Designing a minibinder against an FkbM family methyltransferase

The target is an FkbM family methyltransferase from Phascolarctobacterium succinatutens.

Target sequence: MPVTTIDSVAAGRQMTMIKMDVEGAEVQAIFGGRQTIGSCKPKLFVAAYHYDIDLFRLPLLLWELVPEYKIYLRKHPYVPAWELNFICIEK

Starting binder: QLLSRAEWDARVGRPGDEPPEDRAEIEALERDIERRLARRDRLEPVPAEGETIFVDLDDGNVLIVEPN

The predicted pose of the binder on its target:
Amino acid sequence: MPVTTIDSVAAGRQMTMIKMDVEGAEVQAIFGGRQTIGSCKPKLFVAAYHYDIDLFRLPLLLWELVPEYKIYLRKHPYVPAWELNFICIEK
Amino acid sequence: QLLSRAEWDARVGRPGDEPPEDRAEIEALERDIERRLARRDRLEPVPAEGETIFVDLDDGNVLIVEPN
Repeated sequence: MPVTTIDSVAAGRQMTMIKMDVEGAEVQAIFGGRQTIGSCKPKLFVAAYHYDIDLFRLPLLLWELVPEYKIYLRKHPYVPAWELNFICIEK
Repeated sequence: QLLSRAEWDARVGRPGDEPPEDRAEIEALERDIERRLARRDRLEPVPAEGETIFVDLDDGNVLIVEPN
């Protein structure tokens, strides 16, 4: 079975926004999109509630790709549990 | 590798700490995502649960990527 990644779906197209909530596979999803994220620097909305460790590792990974990202933690009450997301915007 | 607590406290923005221009941009993004999710829920017969990547293209189209 072929593996679908953000980079393979992008196929060199410009991306302006990516939202990911992939059940704890956010690190793998970001890695699979590393070329697109590094080049397009899209606005990101990344789930931070699946693993506690993600609160501390996701910003590092994202800053390795785009050092100028401003990363905000936001709480969104419209889901069944209180959900936390990182929002990344380019300066 | 992990941020230390001190690095996290210094570098990650929390609610209320955003400059006004960043807050406006964040809120616009949040509204755009909510609108897109509401539209997807209306169009899908059975919404996929929990595993969605939305990818916005510069031509205004959105890609939805299922994790493997």

All structures and outcomes here come from computer prediction, and none is measured.

Assuming the binder acquires E18L/D58S, the complex is predicted to be far less stable. In the starting design, binder loop residue E18 forms a salt bridge with target R74 and rests on Y72, while binder D58 shares a backbone hydrogen bond with target Q14. The variant cannot be placed reliably on the target, and neither swap can be singled out. The starting design remains the parent sequence, the one on which new swaps are made.

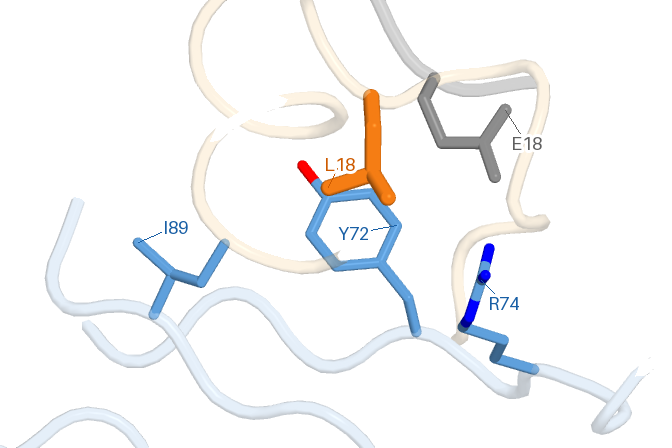
E18L near target Y72, R74 and I89, with the old side chain gray, the new one orange and target residues blue. In every panel, a dashed line is a polar contact in that particular model; the text goes by what most predictions agree on, which may be fewer bonds.

Compared with the parent sequence, the binder carrying W8I/E25A shows about the same predicted affinity. In the first helix, I8 keeps target F56 and trades L73 and a hydrogen bond to the L55 backbone for P59 and L60. In the second, A25 gives up a salt bridge to target K43. Gains and losses may cancel, and neither swap is kept.

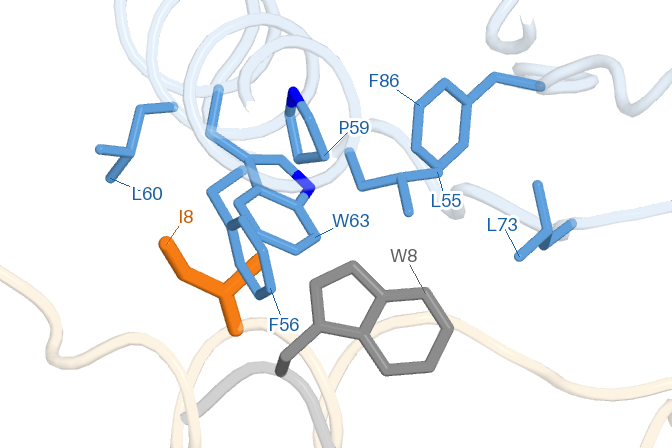
W8I with target L55, F56, P59, L60 and L73.

For the binder in complex with the target, R14Y is predicted to reduce affinity. Both side chains at this loop position only graze target L73. Binder L2 loses contacts while W8 and R11 gain some, so the contacts offer no clear explanation.

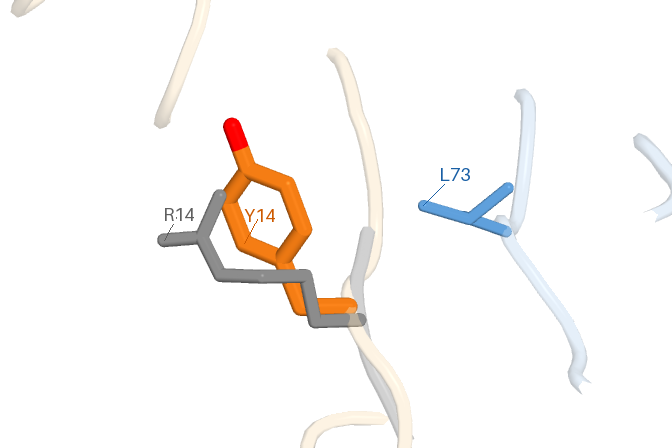
R14Y beside target L73.

D22Y/L37D likely makes a poorer binder than the parent sequence, by prediction. Both swaps lie in the second helix. Y22 still lies against target Y72 but loses the hydrogen bond to it and the salt bridge to K70. Binder D37 gains a salt bridge to target K19, which may be too little compensation.

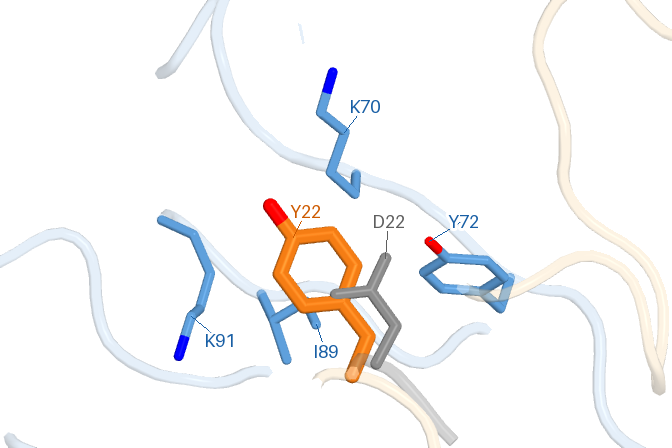
D22Y with target K70, Y72, I89 and K91.

Checked in silico, R11M looks like a wash. This first-helix position extends its contact from target W63 to P59 and L60 as well, but binder L2 leaves target I53, F56 and R57, perhaps offsetting the gain. The parent sequence stays.

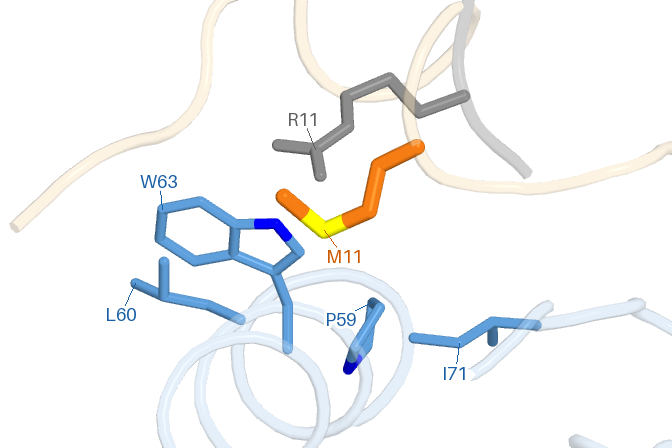
R11M with target P59, L60 and W63.

As far as binding the target goes, I33S/G50A is predicted to be detrimental. In the second helix, I33 lies against target K19 and F45, whereas the small, polar serine reaches only F45. Binder loop residue G50 has just a faint contact to lose. Reduced hydrophobic packing is a plausible cause, though the swaps are not separated.

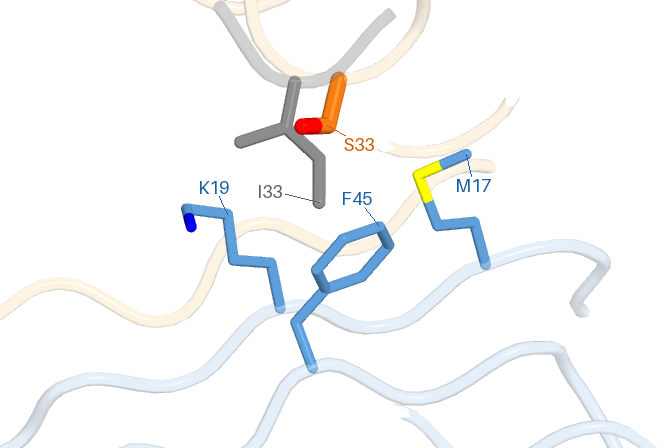
I33S with target M17, K19 and F45.

Assuming the binder acquires L29F, the complex is predicted to be far more stable. Leucine, in the second helix, only skims target M17, K43, L44 and I87. Phenylalanine settles against all of them plus F45, and the binder shifts, bringing its P15 onto target L73 and K75. The broad ring probably fills a space over the target's strands that leucine leaves open. This variant becomes the parent sequence.

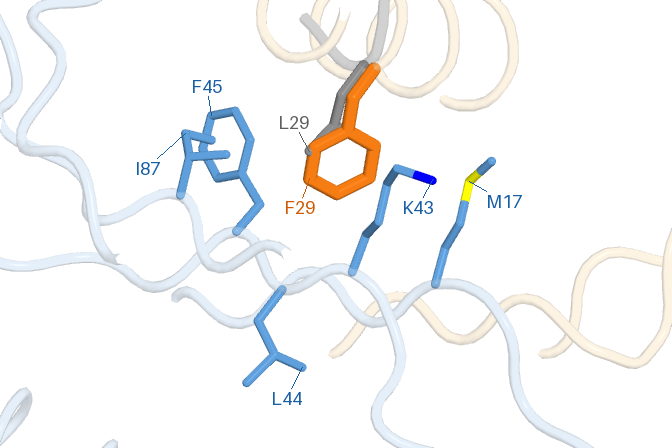
L29F with target M17, K43, L44, F45 and I87.

Compared with the new parent sequence, the binder carrying P67K shows a large loss of predicted affinity. At the end of the third strand, lysine retains contact with target V22 and E23 and even adds a backbone hydrogen bond to D21. The contacts do not explain the loss; proline's rigidity may matter.

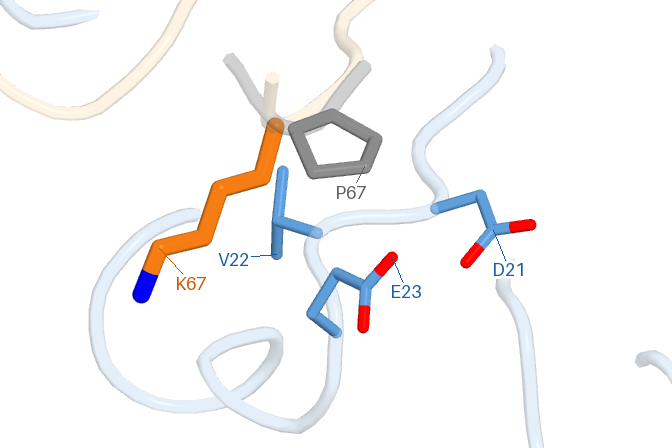
P67K with target D21, V22 and E23.

For the bound complex, R11V/I53Q is predicted to reduce affinity sharply. Binder V11 still touches target W63. In the second strand, I53 sits against target T5, I6 and V9, which glutamine merely brushes. A polar amide probably suits this largely hydrophobic patch poorly, although R11V may contribute.

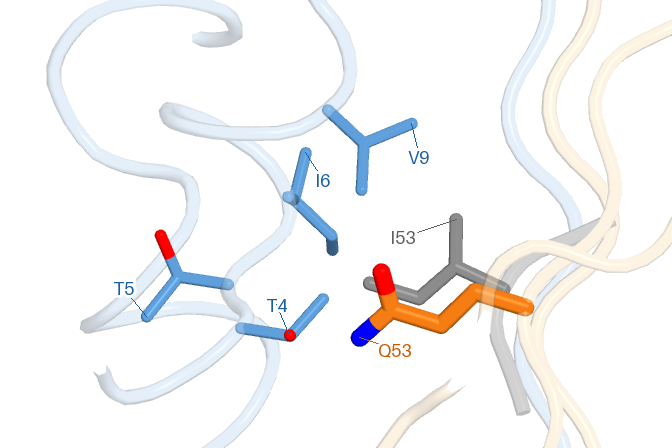
I53Q with target T4, T5, I6 and V9.

N61L is expected to make a poorer binder than the parent sequence. The loop asparagine hydrogen-bonds through its side chain to the backbone of target Q14. Leucine cannot, and although it gains contact with target R13, a backbone bond to M17 also goes. The amide may help hold this loop in place.

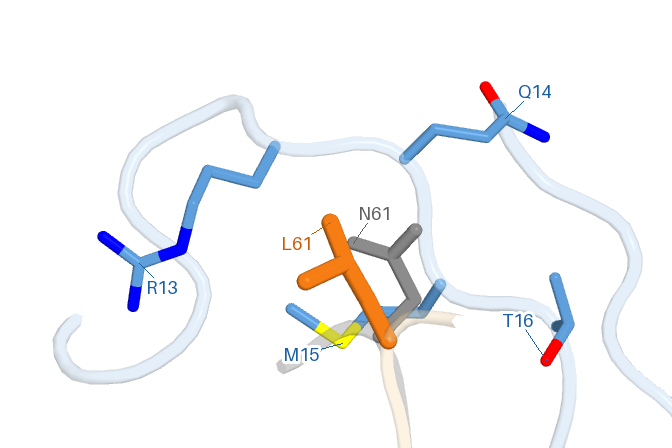
N61L with target R13, Q14, M15 and T16.

Checked in silico, P15V/F29M looks like a major downgrade. Binder loop position 15 trades target L73 and K75 for R74. Binder M29 keeps target K43 and I87 but loses M17, L44 and F45, and the binder moves. Either loss of packing could be responsible.

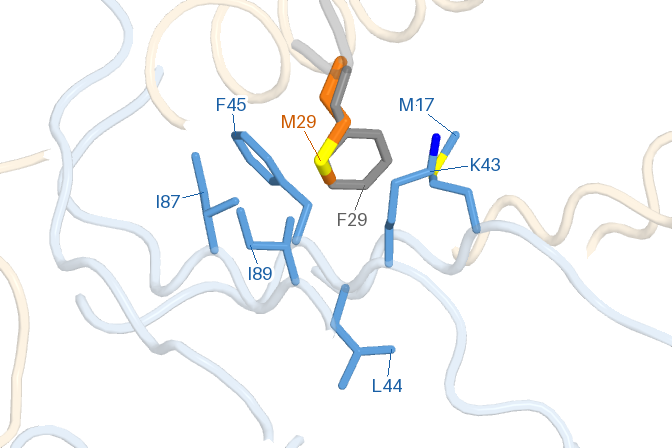
F29M with target M17, K43, L44, F45 and I87.

As far as binding goes, L2P/W8I is predicted to be beneficial. Near the binder's N-terminus, P2 lets go of target I53, F56 and R57, while I8 again lies on target F56, P59 and L60. Binder V12 gains target W63 and F86, and binder R11 bonds to the backbone of target P67. The first helix may sit better this way, but neither swap earns the credit alone, and W8I brings no gain in its earlier pairing with E25A. Both swaps enter the parent sequence.

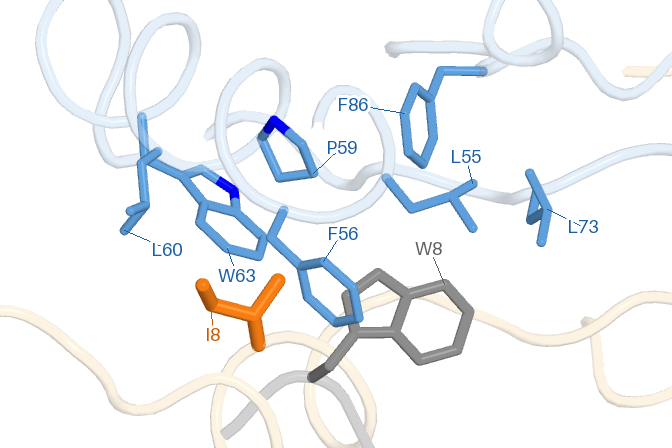
W8I with target F56, P59, L60, W63 and F86.

Assuming the binder acquires L3S/R36M, the complex is predicted to be far less stable. Binder loop residue L3 covers target L60 and W63, and serine holds neither. In the second helix, R36 has only a glancing contact with target M17 to lose. The lost hydrophobic cover seems the likelier cause, though it is not isolated.

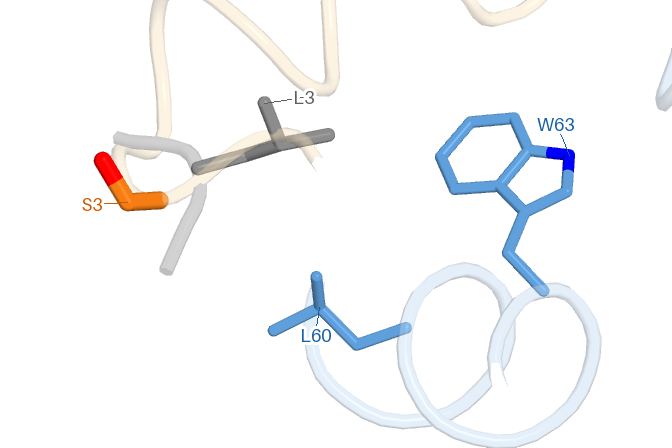
L3S with target L60 and W63.

Compared with the parent sequence, the binder carrying E30F shows a large loss of predicted affinity. This second-helix glutamate forms a salt bridge with target R74 and a hydrogen bond to H76. Phenylalanine touches target F45, H76, P77 and I87 but makes neither polar bond. Extra packing apparently cannot replace a matched charge here.

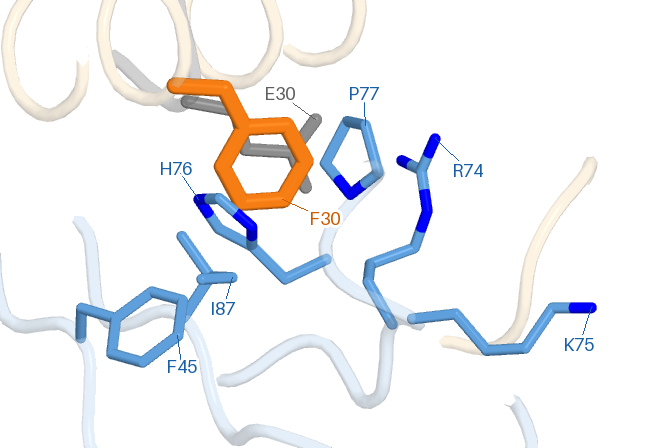
E30F with target F45, R74, H76, P77 and I87.

For the binder in complex with the target, V65K is predicted to reduce affinity greatly. In the third strand, valine nestles against target I6, M20 and V22 while its backbone pairs with target K19 and D21. Lysine is left grazing D21. A long, charged side chain probably fits this hydrophobic spot so badly that the strand pairing goes too.

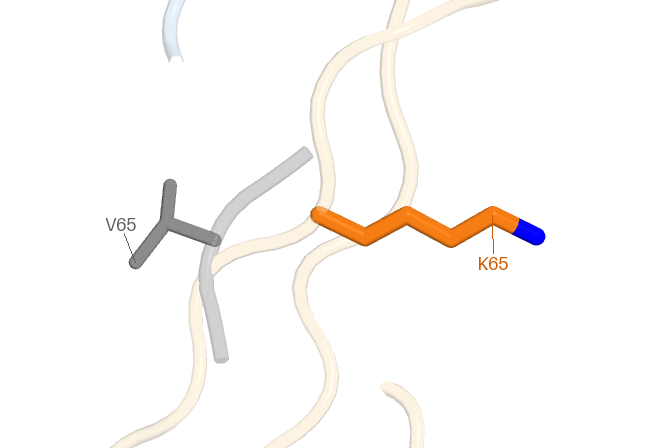
V65K, with the old binder laid onto the new pose and no target residue near enough to draw.

V12I/F29M is expected to make a much poorer binder than the parent sequence. In the loop after the first helix, I12 keeps valine's contacts and adds target I71 and L73. Binder M29 loses target M17 and L44, and the binder shifts. Whatever the larger loop residue offers, it does not rescue the pair.

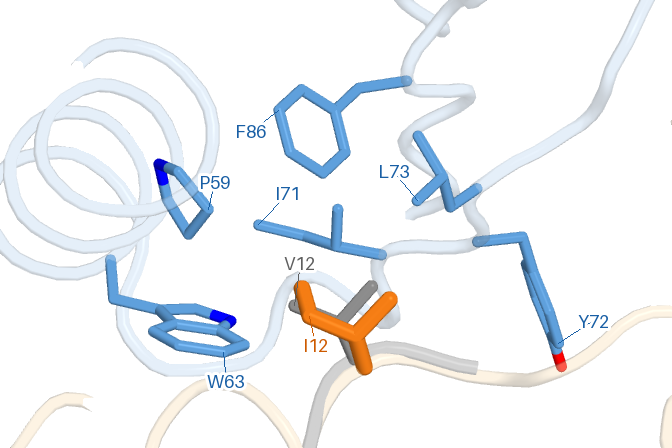
V12I with target P59, W63, I71, L73 and F86.

Checked in silico, R11Y/A48D looks like a steep downgrade. Binder Y11 stays on target W63 but loses arginine's hydrogen bond to the backbone of target P67. In the first strand, D48 adds a hydrogen bond to target T4. Binder L3, I8 and P15 all lose contacts, suggesting a disturbed N-terminal region, but either swap could be at fault.

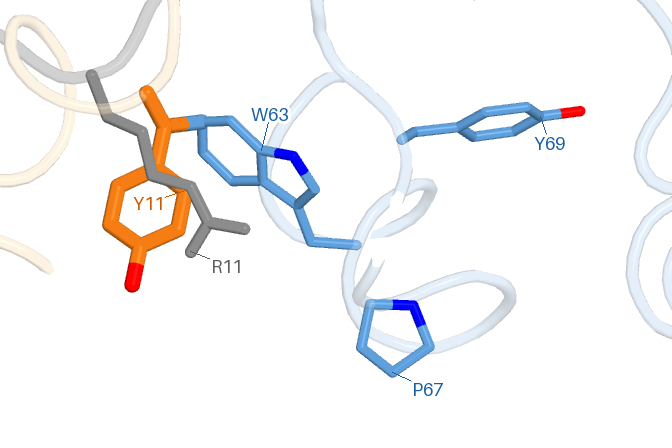
R11Y with target W63, P67 and Y69.

As far as binding the target goes, F29M alone is predicted to be strongly detrimental. Methionine retains target K43, F45 and I87 but loses M17 and L44. The binder shifts, and its P15 leaves target L73 and K75. This swap could therefore account for both earlier losses that include it. Like leucine, methionine is hydrophobic but seems to lack the ring's breadth.

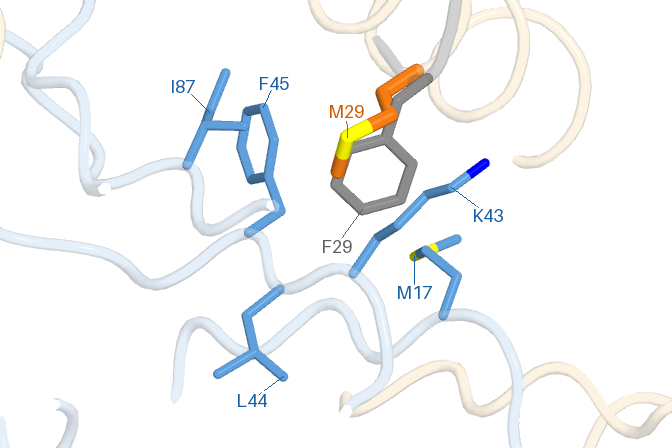
F29M among target M17, K43, L44, F45 and I87.

The best design overall carries L2P/W8I/L29F. It is predicted to bind far better than the starting design, with a confidently modelled interface.

Final binder: QPLSRAEIDARVGRPGDEPPEDRAEIEAFERDIERRLARRDRLEPVPAEGETIFVDLDDGNVLIVEPN

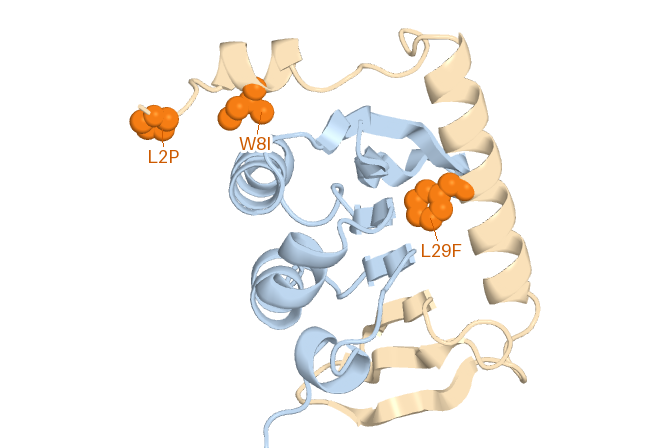
The whole final complex, with the target pale blue, the binder pale orange and the side chains of L2P/W8I/L29F as orange spheres.

The predictions favor, most clearly, phenylalanine at binder position 29, spanning target M17, K43, L44, F45 and I87. Around it they favor acidic side chains facing the target's polar and basic residues, especially binder E30 against target R74 and H76. Paired swaps give weaker support to binder E18 and D22, and to hydrophobic I33.

On the target helix bearing F56, P59, L60 and W63, the favored design places nonpolar binder L3, I8 and V12, with R11 reaching the target backbone. Along the target's M17 to D21 strand, the predictions favor backbone pairing, supported by binder N61 and hydrophobic V65, with binder I53 covering nearby target I6 and V9 and proline kept at binder position 67.

They argue against leucine or methionine at binder position 29, polar or charged side chains on the hydrophobic patches, and trading the polar bonds of binder E30 or N61 for more packing.